Designing a minibinder against a Bacillales Activator of Hsp90 ATPase homologue

The target is an Activator of Hsp90 ATPase homologue 1/2-like C-terminal domain-containing protein from Bacillales: MSRKCDCDTVESAFRKRVDGGMNNLTKFQINRPAQEVFEAFVDPEKIGNFWFSSSSARWEEGKSIMLFYDIYNAEVGITVHEIEVNKRIVFQWAGEENTVTITLNELDKATTIIEVNEEGFQENDPALLQKMIDNKEGWVYVLSCLKGYLEHGINTLREGLVK

The starting minibinder is: LDLFMLRKIAPSLVRRFMRENPGVDPDDEEEFKDALERFLREITGDPDVDIDNDPRLQSFLPDFRRVYLKEQERRRRQ

Modelled complex:
Amino acid sequence: MSRKCDCDTVESAFRKRVDGGMNNLTKFQINRPAQEVFEAFVDPEKIGNFWFSSSSARWEEGKSIMLFYDIYNAEVGITVHEIEVNKRIVFQWAGEENTVTITLNELDKATTIIEVNEEGFQENDPALLQKMIDNKEGWVYVLSCLKGYLEHGINTLREGLVK
Amino acid sequence: LDLFMLRKIAPSLVRRFMRENPGVDPDDEEEFKDALERFLREITGDPDVDIDNDPRLQSFLPDFRRVYLKEQERRRRQ
């Protein structure tokens, strides 16, 4: 009797959301206005300072954009679903089902909290845990490089990831 | 090694892999693994890449193979 009640309570506390998928949420404080954070992603001349080498065009709502990754002489497409200038970007990786929501919340004129939410990880994927770990590590790394770039002008941090 | 990025660019890498390994059999697990290992050493410049001793690469191998099979099927339809 008491054993069953305690088990149900613990299981309830650790249950996943029932929205049909799991997500990674990564948050960083960037001591710059949201406009600068937003432009770092959408501007083909800026993204290469912290992430992909370049974009085929400025990110715009409804567009398919190619992102180039010069280190491996490779590329990946995204579909940009939503743009709210200086506030929000929603895109989906080509060939994958995961959707990424970038939300920019200004704490004040000089400080932004960037939130990156990646969702679409499937509970029945046998590699679920490894993929979520890999992607979380990747987002922390990208946002760390972004912070170094925007706050300090350092654009070489992404070169430090060692195989 | 950035597995996040490797998975995102996997379709691009698979197309290059197919050009460089036209005779590889994706159903021969050991042959496919060995070919992928050589390919990763080439693109990263790291001769010490070793799938058997890297759990992240062990996780990546079936994902890469899945993308390979998708691309193979796409080409068959054309």
């Amino acid at each position: 009797m008491s054993r069953k009640c305690d088990c149900d309570t613990v299981e309830s506390a650790f249950r996943k959301r029932v929205d049909g998928g799991m997500n990674n949420l990564t948050k960083f404080q960037i001591n710059r206005p949201a406009q600068e954070v937003f432009e770092a992603f959408v501007d083909p001349e800026k993204i290469g300072n912290f992430w992909f080498s370049s974009s085929s065009a400025r990110w715009e709502e409804g567009k398919s954009i190619m992102l180039f990754y010069d280190i491996y002489n490779a590329e990946v497409g995204i579909t940009v679903h939503e743009i709210e200038v200086n506030k929000r970007i929603v895109f989906q990786w080509a060939g994958e089902e995961n959707t990424v929501t970038i939300t920019l919340n200004e704490l004040d004129k000089a400080t932004t909290i960037i939130e990156v939410n990646e969702e679409g990880f499937q509970e029945n994927d046998p590699a679920l845990l490894q993929k979520m770990i890999d992607n979380k590590e990747g987002w922390v790394y990208v946002l760390s490089c972004l912070k170094g770039y925007l706050e300090h002008g350092i654009n070489t941090l992404r070169e430090g990831l060692v195989k | 090694l950035d597995l996040f990025m490797l998975r995102k660019i996997a379709p691009s890498l698979v197309r290059r892999f197919m050009r460089e390994n036209p005779g590889v059999d994706p159903d021969d697990e050991e042959e496919f693994k060995d070919a992928l290992e050589r390919f990763l050493r080439e693109i990263t410049g790291d001769p010490d890449v070793d799938i058997d001793n890297d759990p992240r690469l062990q996780s990546f191998l079936p994902d890469f193979r899945r993308v390979y099979l998708k691309e193979q099927e796409r080409r068959r339809r054309q």

All structures and binding effects described here come from computer prediction, not from laboratory measurement.

The first mutant, S12N, is predicted to render the binder less potent than the parent, meaning the best design so far. Ser12, on binder helix 1, lies against target Ala74 and Glu75 and hydrogen bonds to the Glu75 backbone. Asparagine keeps that bond but loses the packing against Glu75, suggesting that the smaller serine fits better.

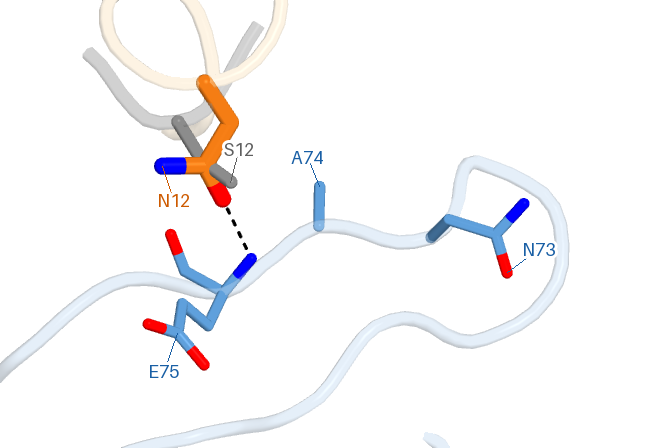
S12N beside target Asn73, Ala74 and Glu75, with the old side chain gray, the new one orange and target residues blue. Only one of the repeated predictions is pictured each time, with dashes for its possible hydrogen bonds; the text counts only contacts that most of the models share.

S12K+L57G is expected to make a looser binder than the parent. Lys12 forms a salt bridge with target Glu75, but its hydrogen bond moves to the backbone of target Asn73, and binder Thr44 leaves target Tyr72. Position 57 has no steady target contact, though glycine could destabilize helix 3. Either substitution could be responsible.

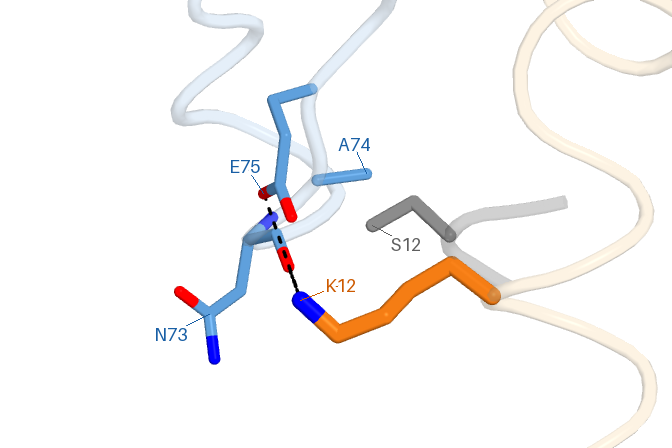
S12K with target Asn73, Ala74 and Glu75.

After K8Y, the binder is predicted to bind about as before. On helix 1, Lys8 rests on target Trp93 and forms salt bridges with Glu96 and Glu118. Tyrosine keeps the Trp93 contact and hydrogen bonds to target Asn98, Glu118 and Asn135, apparently an even trade. The parent keeps its lysine.

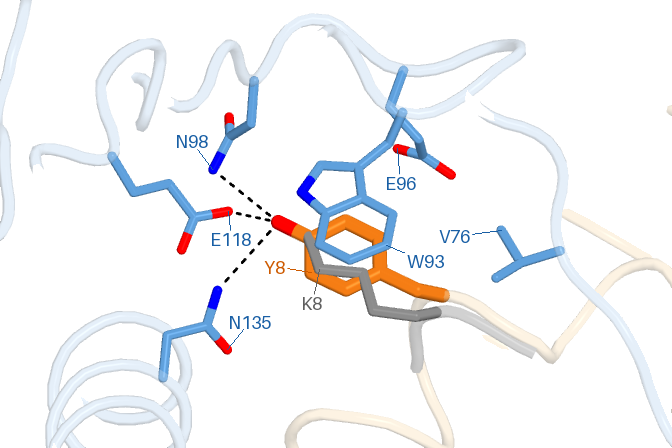
K8Y among target Trp93, Glu96, Asn98, Glu118 and Asn135.

L3F+M5Y is predicted to render the binder more potent. Both sit on helix 1. Phe3 lies against target Asp134 as leucine did, while Tyr5 keeps methionine's contacts with target Phe52 and Tyr69 and adds Trp51. Binder Arg56 also gains a salt bridge to Asp134. A ring plausibly suits the aromatic cluster around position 5, but the credit belongs to the pair, and both carry forward.

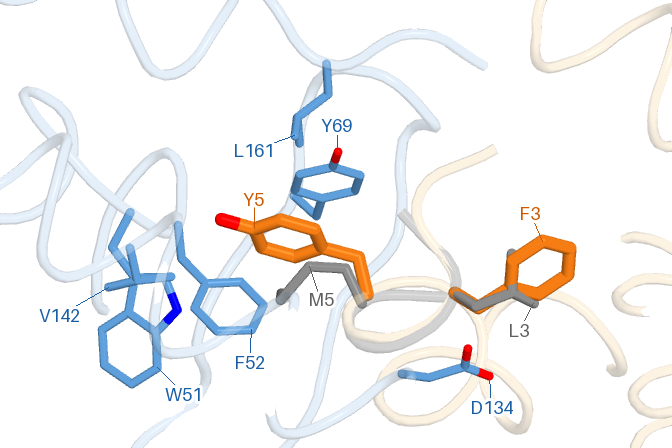
L3F+M5Y with target Trp51, Phe52, Tyr69 and Asp134.

D63S is expected to loosen binding relative to this new parent. Asp63, on helix 3, forms a salt bridge with target Lys131, whereas serine only grazes Lys131 and Ala127. Losing the negative charge may explain the setback, even though binder Arg66 picks up a salt bridge with target Asp125.

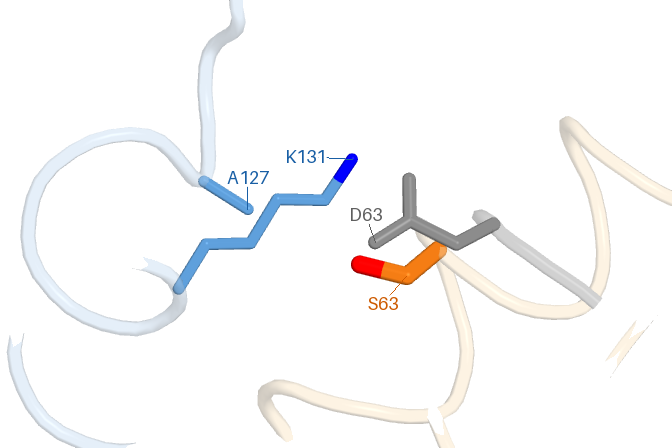
D63S near target Ala127 and Lys131.

After D2G+R56L, the binder is predicted to bind far more loosely. In the opening loop, glycine gives up most of Asp2's contact with target Leu161. On helix 3, Leu56 touches target Gln130 but cannot replace arginine's salt bridges to Asp134 and Glu137. Binder Ser59 also loses Gln130. Both substitutions may contribute.

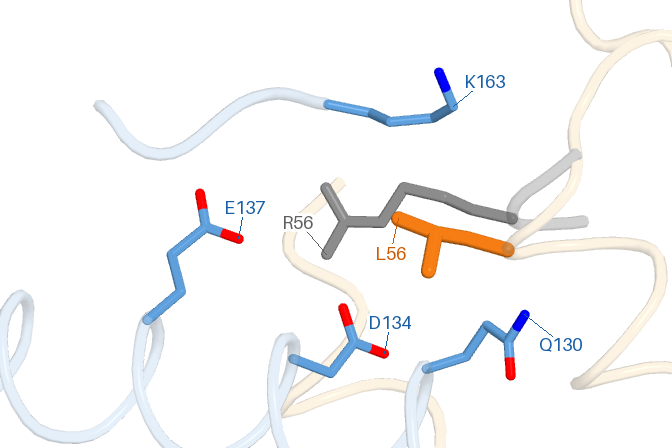
R56L with target Gln130, Asp134, Glu137 and Lys163.

I9Y is predicted to render the binder much less potent. Ile9, on helix 1, nestles among target Tyr69, Tyr72, Ala74, Glu75 and Val76. Tyrosine keeps all of these and reaches Phe52 too, so the contacts alone do not explain the drop. Its large, polar-tipped ring may fit this mostly nonpolar site poorly.

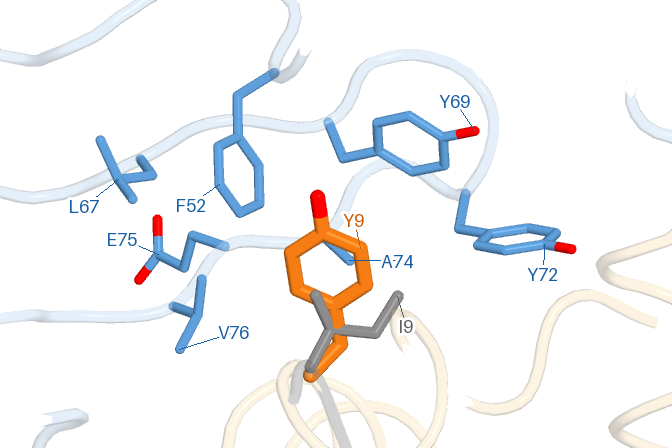
I9Y among target Phe52, Tyr69, Tyr72, Ala74, Glu75 and Val76.

F3V is expected to make a far looser binder than the parent. Valine still touches target Asp134, but binder Arg56 loses its salt bridge to that residue and binder Leu6 loses target Tyr72. The larger phenylalanine may support neighboring contacts, and beta-branched valine is also less comfortable in a helix.

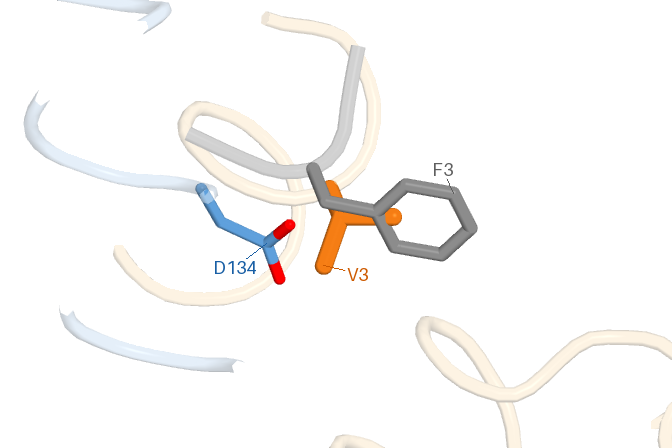
F3V beside target Asp134.

After K8Y+S59Q, predicted binding is much weaker. In the parent, Lys8 pairs with target Glu96 and Glu118, and Ser59 on helix 3 meets target Gln130. The mutant cannot be placed reliably on the target, so its contacts are unknown. K8Y alone was neutral, which casts suspicion on S59Q or the combination, although that was in an earlier parent.

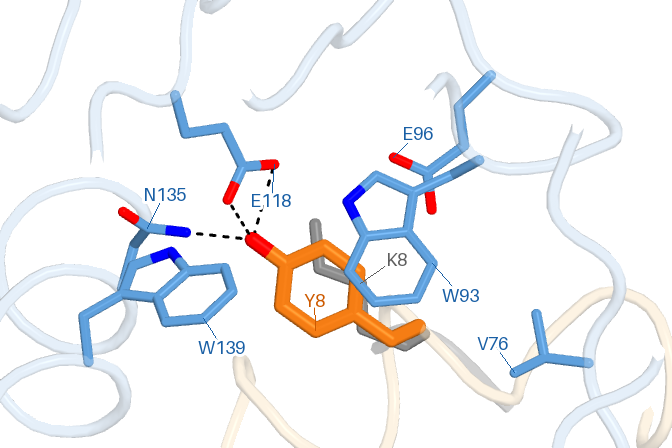
K8Y with target Trp93, Glu96, Glu118 and Trp139.

R56E is expected to render the binder far less potent. Arginine's salt bridges to target Asp134 and Glu137 disappear, and glutamate puts a negative charge near Asp134. This single substitution suggests that the acidic patch on the target helix needs a positive partner.

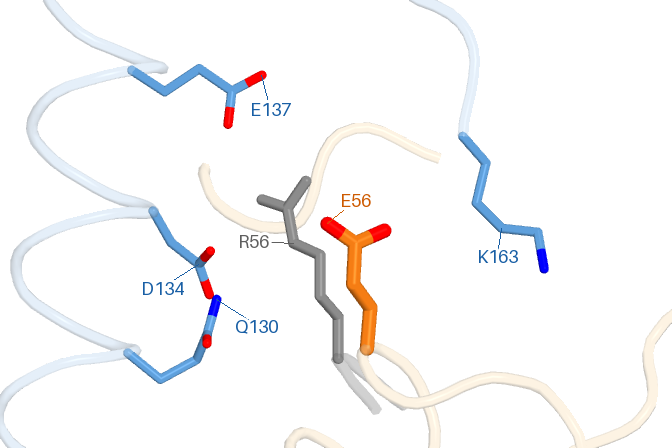
R56E facing target Gln130, Asp134, Glu137 and Lys163.

L13S+R15K is predicted to make the binder much looser than the parent. On helix 1, Leu13 only brushes target Tyr72 and Ala74, while Arg15 forms a salt bridge with Glu75. Neither replacement holds a steady contact, and binder Ile9 loses target Tyr69, Glu75 and Val76. Together the substitutions seem to unseat this stretch of helix.

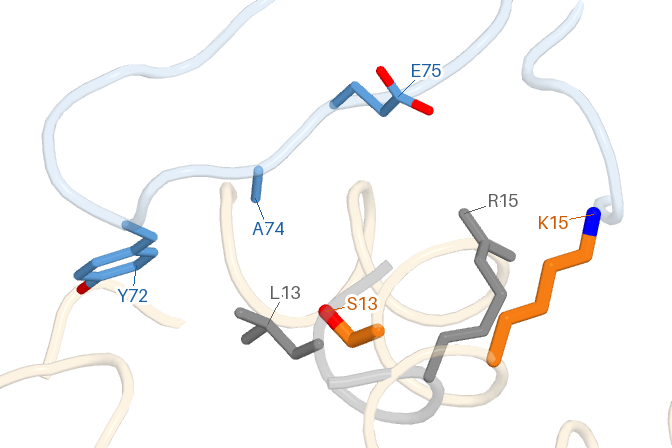
L13S+R15K near target Tyr72, Ala74 and Glu75.

After I9L, the binder is predicted to bind more tightly. Leucine touches the same target residues as isoleucine, while binder Tyr5 gains target Tyr72 and binder Leu13 settles onto target Ala74. Moving the side chain's branch point, without adding tyrosine's bulk, may let helix 1 sit more snugly. This mutant becomes the parent.

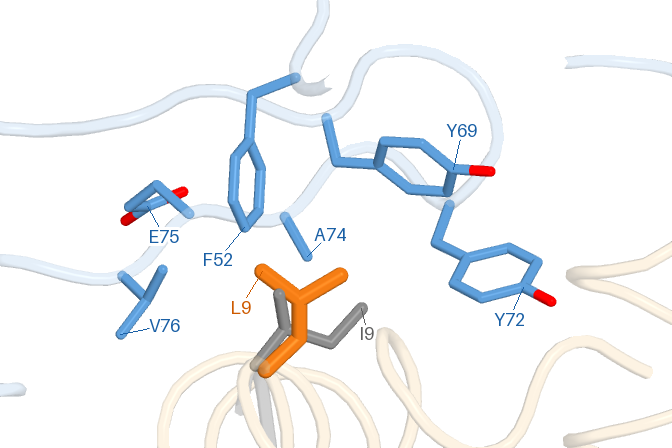
I9L among target Tyr69, Tyr72, Ala74, Glu75 and Val76.

E20Q leaves the binder's predicted potency about the same. Neither side chain at this helix 1 position makes steady contact with the target. Elsewhere, binder Arg16 gains a hydrogen bond to the backbone of target Asn73, and binder Ser12 loses target Ala74. The parent is unchanged.

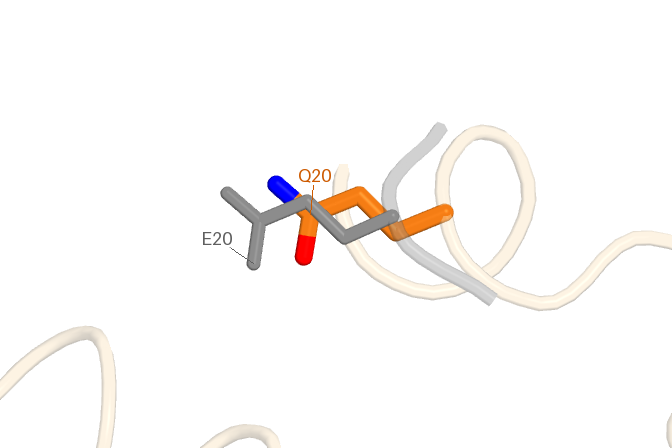
E20Q, with no target residue close enough to draw.

R16Q+E20Q is expected to make a tighter binder than the parent. Arg16, on helix 1, hydrogen bonds to the backbone of target Tyr72, and Gln16 bonds to the backbones of both Tyr72 and Asn73. Since E20Q alone changed little, the gain probably comes from Gln16, whose amide suits exposed backbone groups. Both substitutions carry forward.

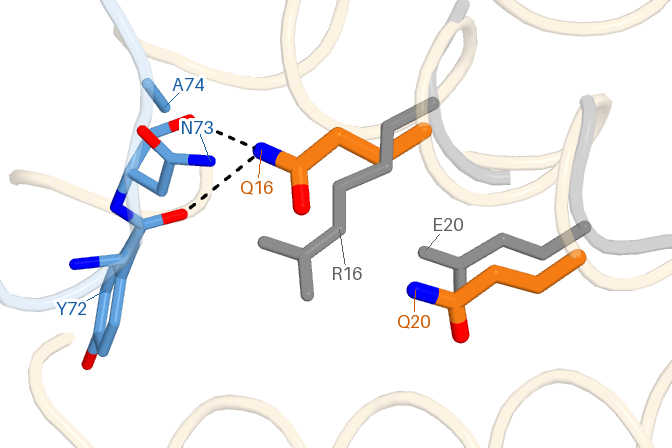
R16Q+E20Q with target Tyr72, Asn73 and Ala74.

After K8F+R56S, the binder is expected to bind much more loosely. Phe8 lies against target Val76, Trp93 and Glu96 but forfeits lysine's salt bridge to Glu118. Ser56 hydrogen bonds to target Gln130 and Asp134 in place of arginine's salt bridges. The new contacts apparently cannot make up for the lost charge pairs.

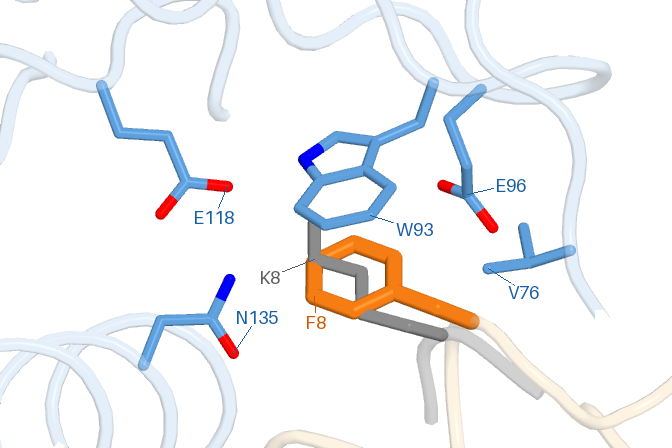
K8F among target Val76, Trp93, Glu96 and Glu118.

Q16K+D63S is predicted to render the binder less potent. Lys16 keeps the hydrogen bond to target Asn73 but drops the one to Tyr72. In this parent, Asp63 only skims target Ala127 and Lys131, as does serine. The visible loss is therefore at position 16, but D63S was unfavorable earlier and may share the blame.

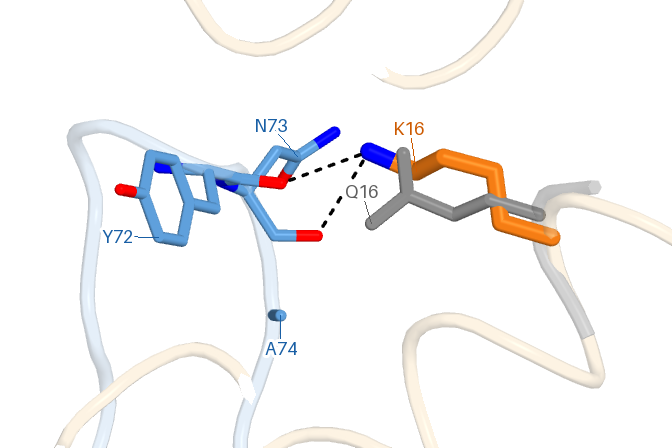
Q16K beside target Tyr72, Asn73 and Ala74.

D2L+K8L is expected to give a looser binder than the parent. Leu2 keeps aspartate's contact with target Leu161 and adds Glu137, Gly138 and Tyr141. Leu8 stays on target Trp93 but cannot pair with Glu118, and binder Phe4 loses target Trp51 and Trp93. The losses along helix 1 seem to outweigh the extra packing in the loop.

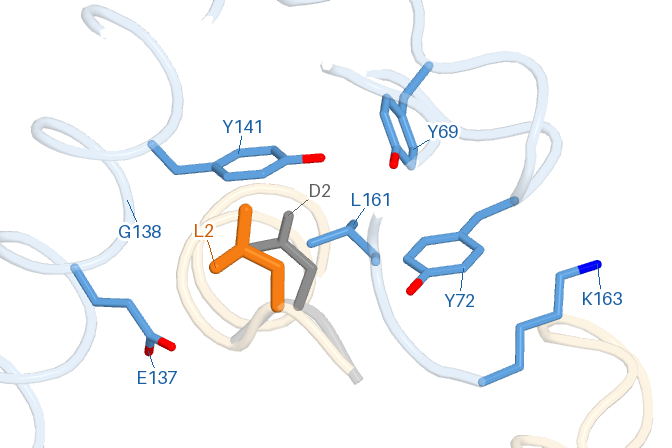
D2L with target Glu137, Gly138, Tyr141 and Leu161.

After R56Y, predicted binding is far weaker. Tyrosine retains arginine's contact with target Lys163 and touches Gln130, but the salt bridges to Asp134 and Glu137 are gone, and binder Phe4 loses target Trp93. Packing appears to be a poor replacement for positive charge here.

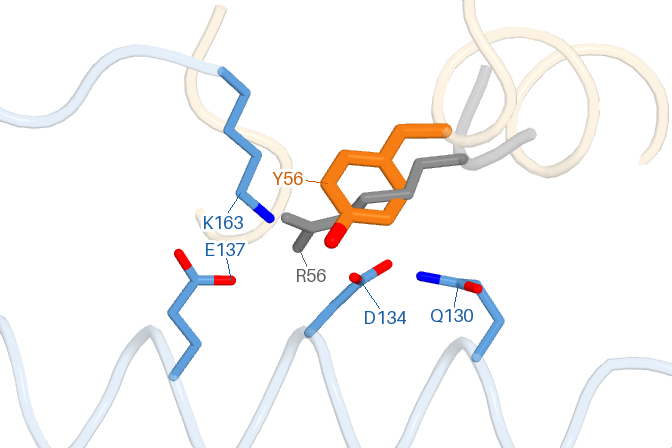
R56Y facing target Gln130, Asp134, Glu137 and Lys163.

The best design overall carries L3F+M5Y+I9L+R16Q+E20Q and is predicted to bind far better than the start, with a confidently modelled interface: LDFFYLRKLAPSLVRQFMRQNPGVDPDDEEEFKDALERFLREITGDPDVDIDNDPRLQSFLPDFRRVYLKEQERRRRQ

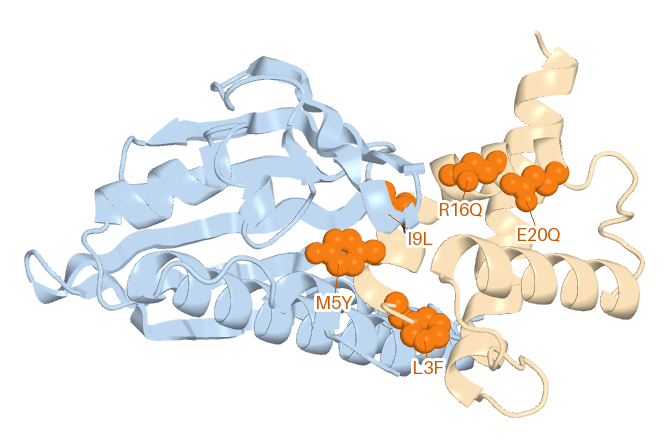
The final complex, with the target pale blue, the binder pale orange and side chains that differ from the start as orange spheres.

For this target, the predictions favor a binder whose helix 1 presents an aromatic and aliphatic face. Phe4, never varied, sits among target Trp51, Trp93 and Trp139, with Tyr5 against the neighboring aromatic cluster. Position 3 does much better with phenylalanine than valine, and position 9 prefers leucine to isoleucine, with tyrosine far behind. Farther along, a small Ser12 and a neutral Gln16 suit the target backbone from Tyr72 to Glu75.

Around that face, the predictions favor complementary charges, most clearly binder Arg56 opposite target Asp134 and Glu137: every mutant replacing it fares far worse. Binder position 8 appears to want a polar partner for target Glu118, with lysine the safest choice, and Asp63 and the Leu13 and Arg15 pair are worth keeping on the binder. The main thing to avoid is trading salt bridges or backbone hydrogen bonds for bulk, since touching more of the target does not by itself improve predicted binding.